Designing a minibinder against a RimJ/RimL family N-acetyltransferase

An arginine on a target helix, just past a tryptophan-glycine-serine loop, is the landmark of this site, offering both a positive tip and a long hydrocarbon stem. The target is a RimJ/RimL family protein N-acetyltransferase from Idiomarinaceae, and the binder is a 63-residue helical miniprotein. Nobody has measured binding here; every structure and outcome is a computed prediction.

Target sequence: MNLSNKKITGKFIELKSVAIEDMPLIHLIYRDEKTTEQARYYYQISIDKLSDIYRKRIDSSKEGCNIDFLIRKNSNREVIGVCTFKEIDFKIKTGEFGIMVHHKFWGSRAVIECFFLCFDFFYENLKLTTIKTAAFTTNRRSRALMQHLDIPLHSIKENVMVLEGEQKDDACYMINIEQWARIKAYLKKLLYS

Starting binder: MSAEEIAEDFILDAQFMGRESLSKEERRALFEERLKEFDAMHPDLPPEERKKLIEKMKKALGL

Co-folded model of the target and the binder:
């Protein structure tokens, strides 16, 4: 299945498949130190290296392996960040979700709608059943959110990387269709009522 | 973003996160971090308007 040319329009944001022409905008997000403090990439990534990564991702998305979305506000077309599903497996119906949002948009309704639109696309459009996601164990916001949404911790992956001399561990979560049905109703009421 | 939009987003985010899932210290830290960004974006906001919006944000976190 080709996933390289998708567009999803919500009330507050648009999700559009990343194109190579988007690299200057995405690079601005990656070079922001505060934005990347919980991310897996150093904020010093060159635009050339970033472009090489996304060129490969665009190619693999044509085979249905992943999809990367540029997140843009409808009101002023401002780029908020990027999100991805990777390691999509249509046989076991799983995929791994990730998101990186510029820090000035943390805690905004745009980010909440991004979760809604991405998950709705995954479960309802692609007919997949299990989202895998992870955050560093030190990411208190993500851990608190999962607890609030009643999504239990699935596992801890120790020593997934070292950033600035500090060992990082992953808190790993799995979100199934039944959990999504409950979360979807909650988000619809929160965003659209 | 306008000052009203920032405050409304913060209130929505507090509902999204479920303030009961956060300790009082975590809620205060979230508020103080957001307040820094609020003031940086709107340094010239009239004091009465600022006070009104800040009280709404505090209330959303039970502070």
């Amino acid at each position: 299945m080709n996933l390289s040319n998708k567009k999803i329009t919500g009330k507050f944001i648009e999700l559009k498949s990343v194109a190579i022409e988007d690299m200057p905008l995405i690079h601005l997000i990656y070079r922001d130190e505060k934005t990347t403090e919980q991310a897996r990439y150093y904020y010093q990534i060159s635009i050339d290296k970033l472009s090489d990564i996304y060129r490969k991702r665009i190619d693999s998305s044509k085979e249905g392996c992943n999809i990367d979305f540029l997140i843009r506000k409808n009101s002023n077309r401002e780029v908020i960040g990027v999100c991805t599903f990777k390691e999509i497996d249509f046989k076991i119906k799983t995929g791994e979700f990730g998101i990186m949002v510029h820090h000035k948009f943390w805690g905004s309704r745009a980010v909440i709608e991004c979760f809604f639109l991405c998950f709705d696309f995954f479960y309802e459009n692609l007919k997949l059943t299990t989202i895998k996601t992870a955050a560093f164990t030190t990411n208190r916001r993500s851990r608190a959110l999962m607890q609030h949404l009643d999504i239990p911790l699935h596992s801890i992956k120790e020593n997934v990387m070292v950033l600035e001399g500090e060992q990082k561990d992953d808190a790993c979560y799995m979100i199934n269709i039944e959990q999504w049905a409950r979360i979807k109703a909650y988000l619809k009421k929160l965003l659209y009522s | 973003m306008s000052a009203e939009e920032i405050a409304e987003d913060f209130i929505l985010d507090a509902q999204f996160m479920g303030r009961e899932s956060l300790s009082k210290e975590e809620r205060r830290a979230l508020f103080e971090e957001r307040l820094k960004e609020f003031d940086a974006m709107h340094p010239d906001l009239p004091p009465e308007e600022r006070k009104k919006l800040i009280e709404k944000m505090k209330k959303a976190l039970g502070l």

On the binder's first helix, E8 and D9 form salt bridges with that arginine, target R109, while D13 pairs with target R141. Binder L12, F16 and M17 cover a largely nonpolar patch that includes target I112, L145 and L190. From the second helix, E26 pairs with target R140, and E33 and E37 with target K34. Each variant is made from and compared with the template, meaning the best design so far.

1. L to I at position 12 with D to E at position 13 is computed to be unfavorable. In the template, L12 rests against target R109, I112 and L190, and D13 lies against target G107 while pairing with R141. The variant cannot be placed reliably. Both substitutions preserve chemical character, so side-chain shape or length may matter here.

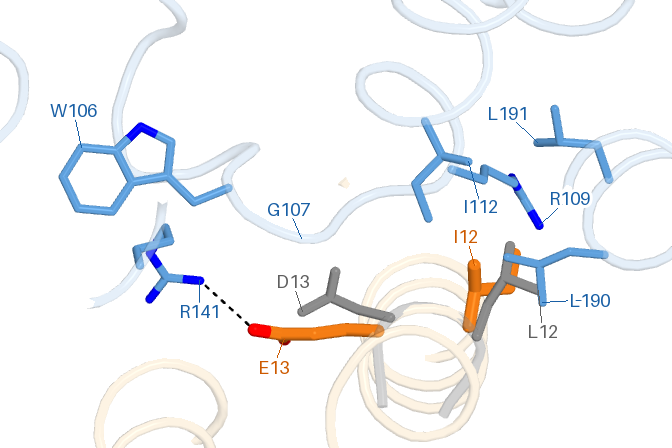
L to I at position 12 and D to E at position 13 near target R109, I112 and R141, with old side chains gray, new ones orange and target residues blue. Throughout, dashed lines are the polar contacts of just the one model drawn; the discussion ignores those that don't recur across predictions.

2. With E to R at position 8 and F to L at position 16, predicted binding is weaker. Binder E8 pairs with target R109, and F16 reaches target I112, F115, L145, L187 and L190. No dependable arrangement emerges for the variant, and either charge repulsion or reduced nonpolar contact could be responsible.

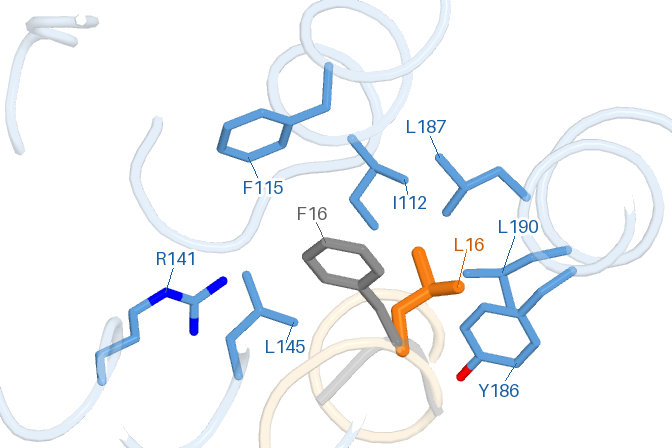
F to L at position 16, overlaid on the template's pose, among target I112, F115, L145 and L190.

3. G to S at position 18 plus R to P at position 34 is disfavored by the calculation. Binder G18 only grazes target H148, while binder R34 hydrogen-bonds to the backbone of target W106. The new contacts are uncertain, but proline cannot make that bond and may distort the second helix.

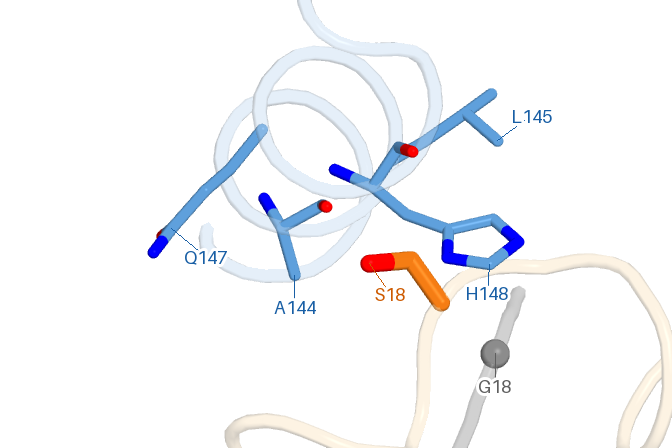
G to S at position 18, overlaid on the template's pose, near target A144, Q147 and H148.

4. Changing G to F at position 18 and E to L at position 37 is predicted to be harmful. Leucine cannot keep the salt bridge from binder E37 to target K34, and a ring in place of glycine might crowd target H148. Both explanations are inferences, since the variant has no trustworthy placement.

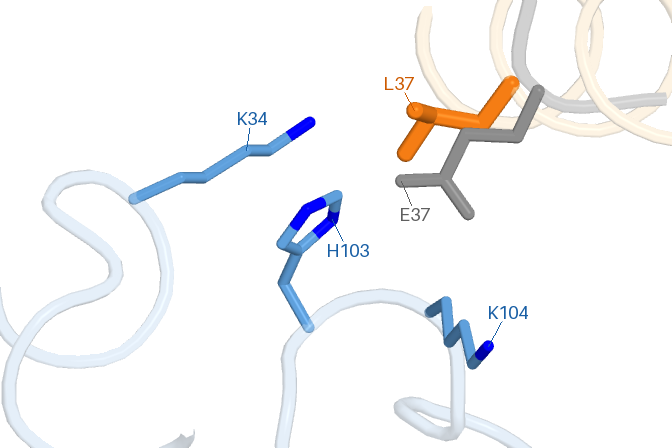
E to L at position 37, overlaid on the template's pose, with target K34, H103 and K104.

5. Predicted binding weakens with L to V at position 12 and M to A at position 17. Template M17 lies across target R141, A144 and L145, and L12 covers part of the nonpolar patch. Shortening both probably leaves less surface buried, although the resulting complex is too uncertain to show it.

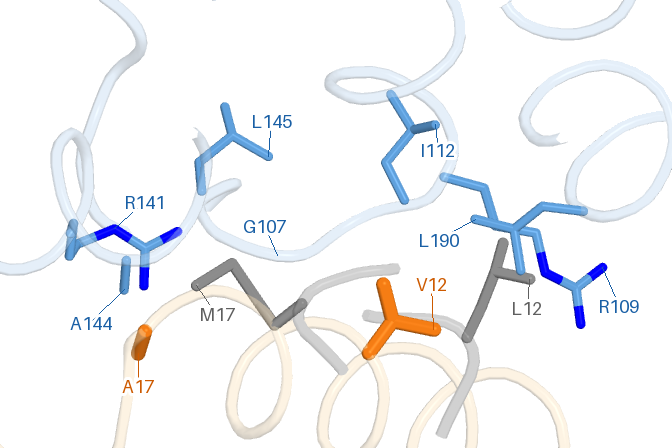
L to V at position 12 and M to A at position 17, with target I112, R141, A144 and L145.

6. F to I at position 16 with M to Y at position 17 is computed to be strongly favorable, and this becomes the template. Binder I16 keeps target I112 and L145, gives up F115, L187 and L190, and adds H148. Binder Y17 keeps target R141 and A144 and trades L145 for R140, so its ring may suit the arginine stems. Elsewhere, binder D9 gains a hydrogen bond to the backbone of target R109, binder Q15 loses target Y186 and L190, and binder R34 loses target W106. The binder seems to settle differently, and neither substitution can be credited alone.

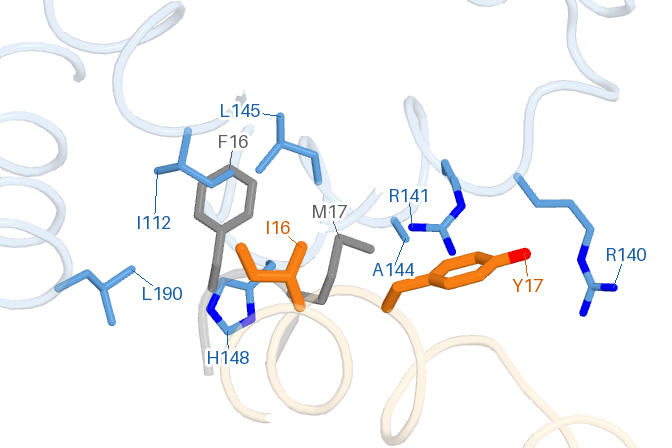
F to I at position 16 and M to Y at position 17, with target I112, R140, R141, L145 and H148.

7. E to D at position 5 and S to W at position 21 are together predicted to be helpful, and both carry forward. Where E5 only brushes target R109, D5 makes a salt bridge and a backbone hydrogen bond to it. W21 retains serine's backbone hydrogen bond to target R140 and spreads over R140, R143, A144 and Q147. Binder E20 also gains a hydrogen bond to target Q147, and binder R34 recovers its bond to target W106. Charge pairing and the broad indole surface could each contribute.

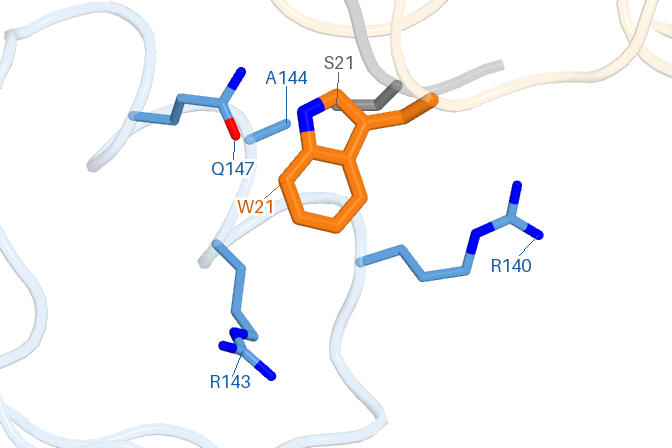
S to W at position 21, with target R140, R143, A144 and Q147.

8. The calculation disfavors E to N at position 8 combined with R to E at position 34. N8 loses the salt bridge to target R109 and hardly reaches that residue. Binder E34 has no consistent partner, so the bond to target W106 goes too. Removing the binder's positive charge near target R141 apparently does not compensate.

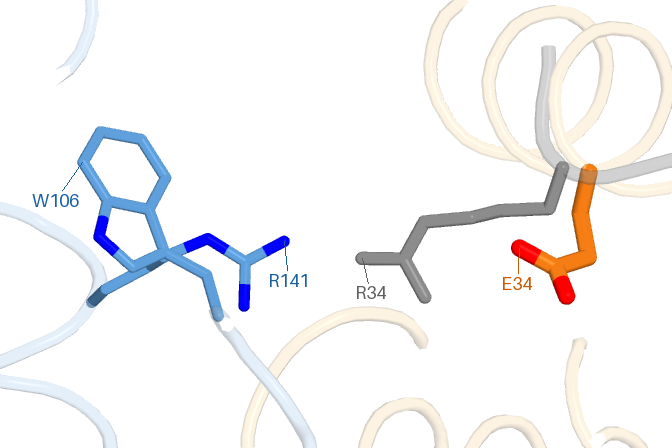
R to E at position 34, with target W106 and R141.

9. L to P at position 12 with E to K at position 26 is predicted to be severely damaging. In this template, L12 touches target L190 and E26 pairs with target R140. The variant finds no convincing fit, plausibly because proline disrupts the first helix, lysine repels the arginine, or both.

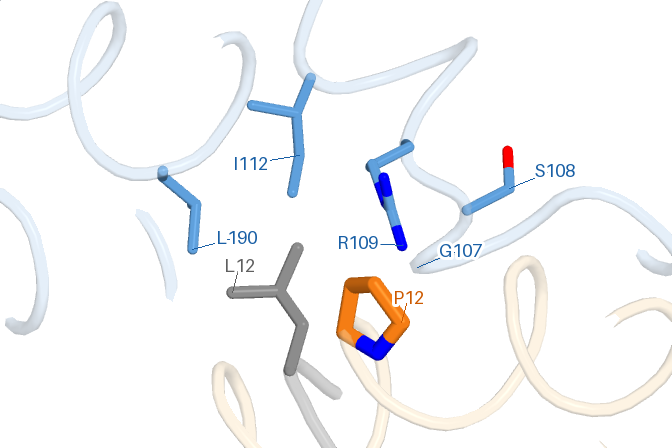
L to P at position 12, with target R109, I112 and L190.

10. Predicted binding is much weaker with D to S at position 5 and D to S at position 9. Both aspartates form salt bridges and hydrogen bonds with target R109, and D9 also sits against target S108. The variant's placement is unresolved, but neutral serines cannot replace the charge pairing, which suggests that at least one acid is important.

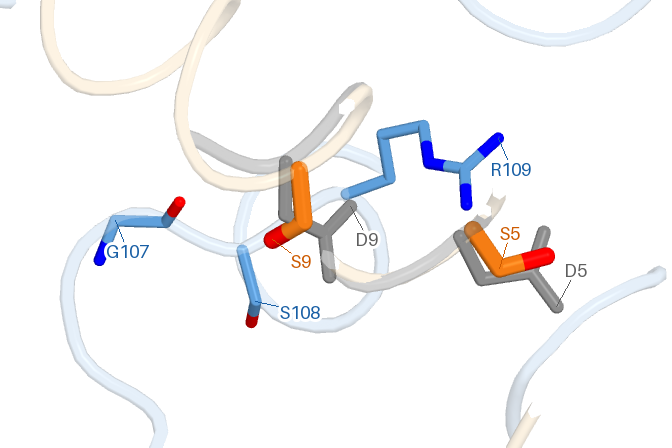
D to S at positions 5 and 9, overlaid on the template's pose, with target G107, S108 and R109.

11. D to N at position 13 plus L to E at position 22 is computed to be highly unfavorable. Asparagine is about the size of D13 but lacks the charge that pairs with target R141. Binder L22, in a loop, only skims target R140. The lost salt bridge is the more obvious suspect, though it is not tested alone and no reliable complex is obtained.

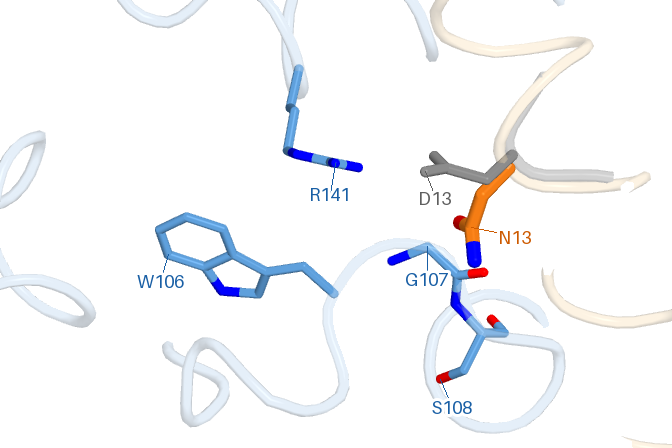
D to N at position 13, overlaid on the template's pose, with target G107 and R141.

12. L to E at position 12 with E to Y at position 26 is strongly disfavored by the calculation. One substitution puts a charge where leucine meets target L190, and the other removes the acid that pairs with target R140. Either could explain why the binder no longer docks in a definite way.

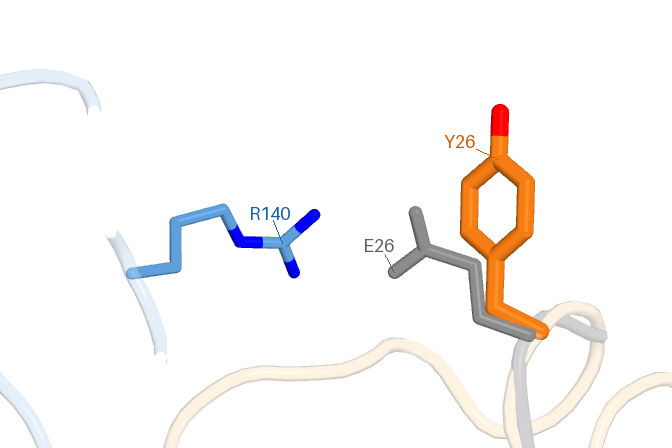
E to Y at position 26, overlaid on the template's pose, with target R140.

13. For Y to K at position 17 and W to S at position 21, predicted binding is far weaker. The two rings together cover target R140, R141, R143, A144 and Q147. The new contacts cannot be trusted, but the pair removes much of that covering surface and presumably brings a positive charge close to the arginines.

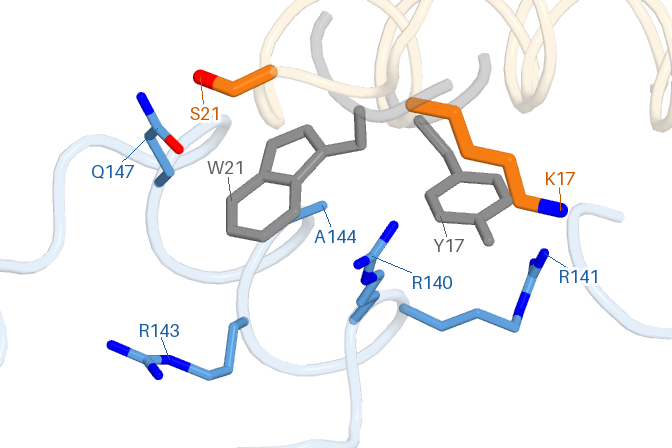
Y to K at position 17 and W to S at position 21, with target R140, R141, R143, A144 and Q147.

14. E to R at position 8 with E to K at position 26 is predicted to be very harmful. Binder R8 still leans on target R109, but like charges now sit together in place of a salt bridge. Binder K26 loses target R140 and finds no lasting partner. Both charge reversals appear ill suited to this positive surface.

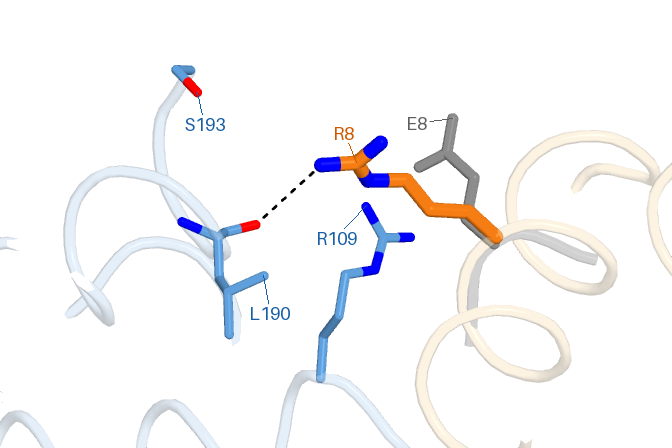
E to R at position 8, with target R109, L190 and S193.

15. The calculation heavily disfavors D to S at position 13 together with Y to G at position 17. Both template residues engage target R141, one by charge and the other by close packing. Serine and glycine are unlikely to do either job, and glycine may also loosen the helix. Where this variant would sit remains unclear.

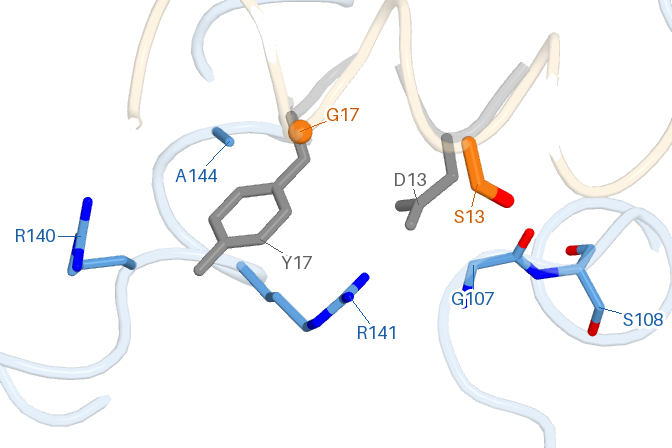
D to S at position 13 and Y to G at position 17, overlaid on the template's pose, with target G107, R140 and R141.

16. E to I at position 8 with E to D at position 20 is predicted to be advantageous, giving a new template. I8 stays against target R109 without the salt bridge, and D20 loses the hydrogen bond to target Q147. The contacts do not explain the gain. Possibly binder D5 and D9 already satisfy the arginine's charge, leaving its stem to a nonpolar neighbor.

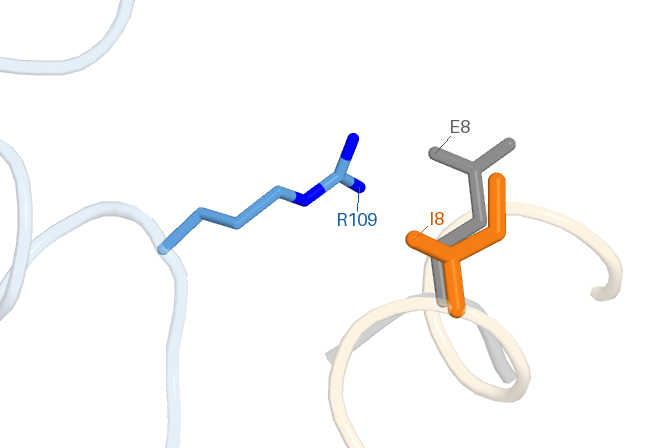
E to I at position 8, with target R109.

17. I to R at position 16 and Y to A at position 17 make predicted binding much weaker. Template I16 nestles against target L145 and H148, a likely poor home for a long charged side chain. Alanine can hardly match tyrosine's reach over target R140, R141 and A144. The variant yields no credible geometry to check either idea.

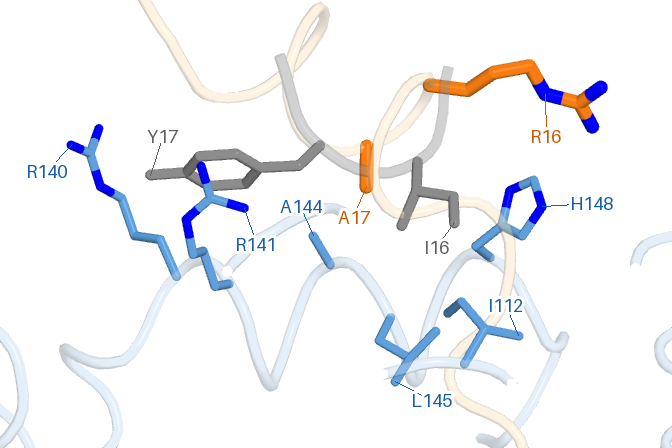
I to R at position 16 and Y to A at position 17, overlaid on the template's pose, with target R141, A144, L145 and H148.

The best design overall is variant 16, which carries D5, I8, I16, Y17, D20 and W21. It is computed to be far more favorable than the start, and its interface is predicted with confidence.

Final binder: MSAEDIAIDFILDAQIYGRDWLSKEERRALFEERLKEFDAMHPDLPPEERKKLIEKMKKALGL

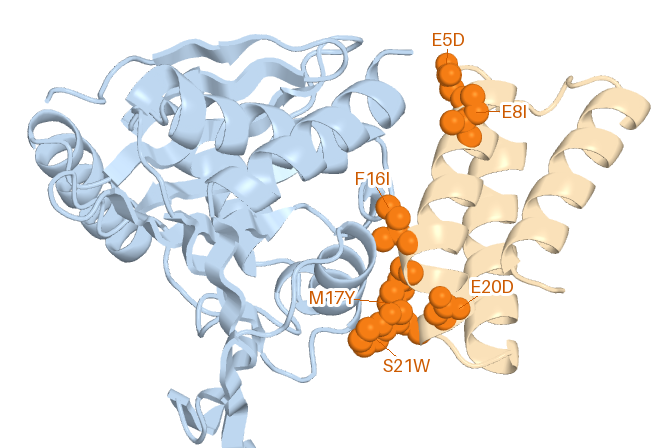
The whole final complex, with the target pale blue, the binder pale orange and side chains that differ from the start as orange spheres.

The predictions favor a binder that meets this target's arginines with both acids and broad side chains. The acids are D5 and D9 for target R109, D13 for target R141 and E26 for target R140, with E33 pairing with the target lysine K34. Aromatic Y17 and W21 cover the target helix from R140 to Q147. Aliphatic I8, L12 and I16 meet target R109, L190 and the L145/H148 pair respectively, and binder R34 bonds to the backbone of target W106.

The calculations disfavor variants that remove the acids at positions 5, 9, 13 or 26, put positive charge at 8, 16, 17 or 26, shrink the aromatic residues, replace L12 or place proline in a helix. Because every variant changes two positions, each single-position preference remains an inference.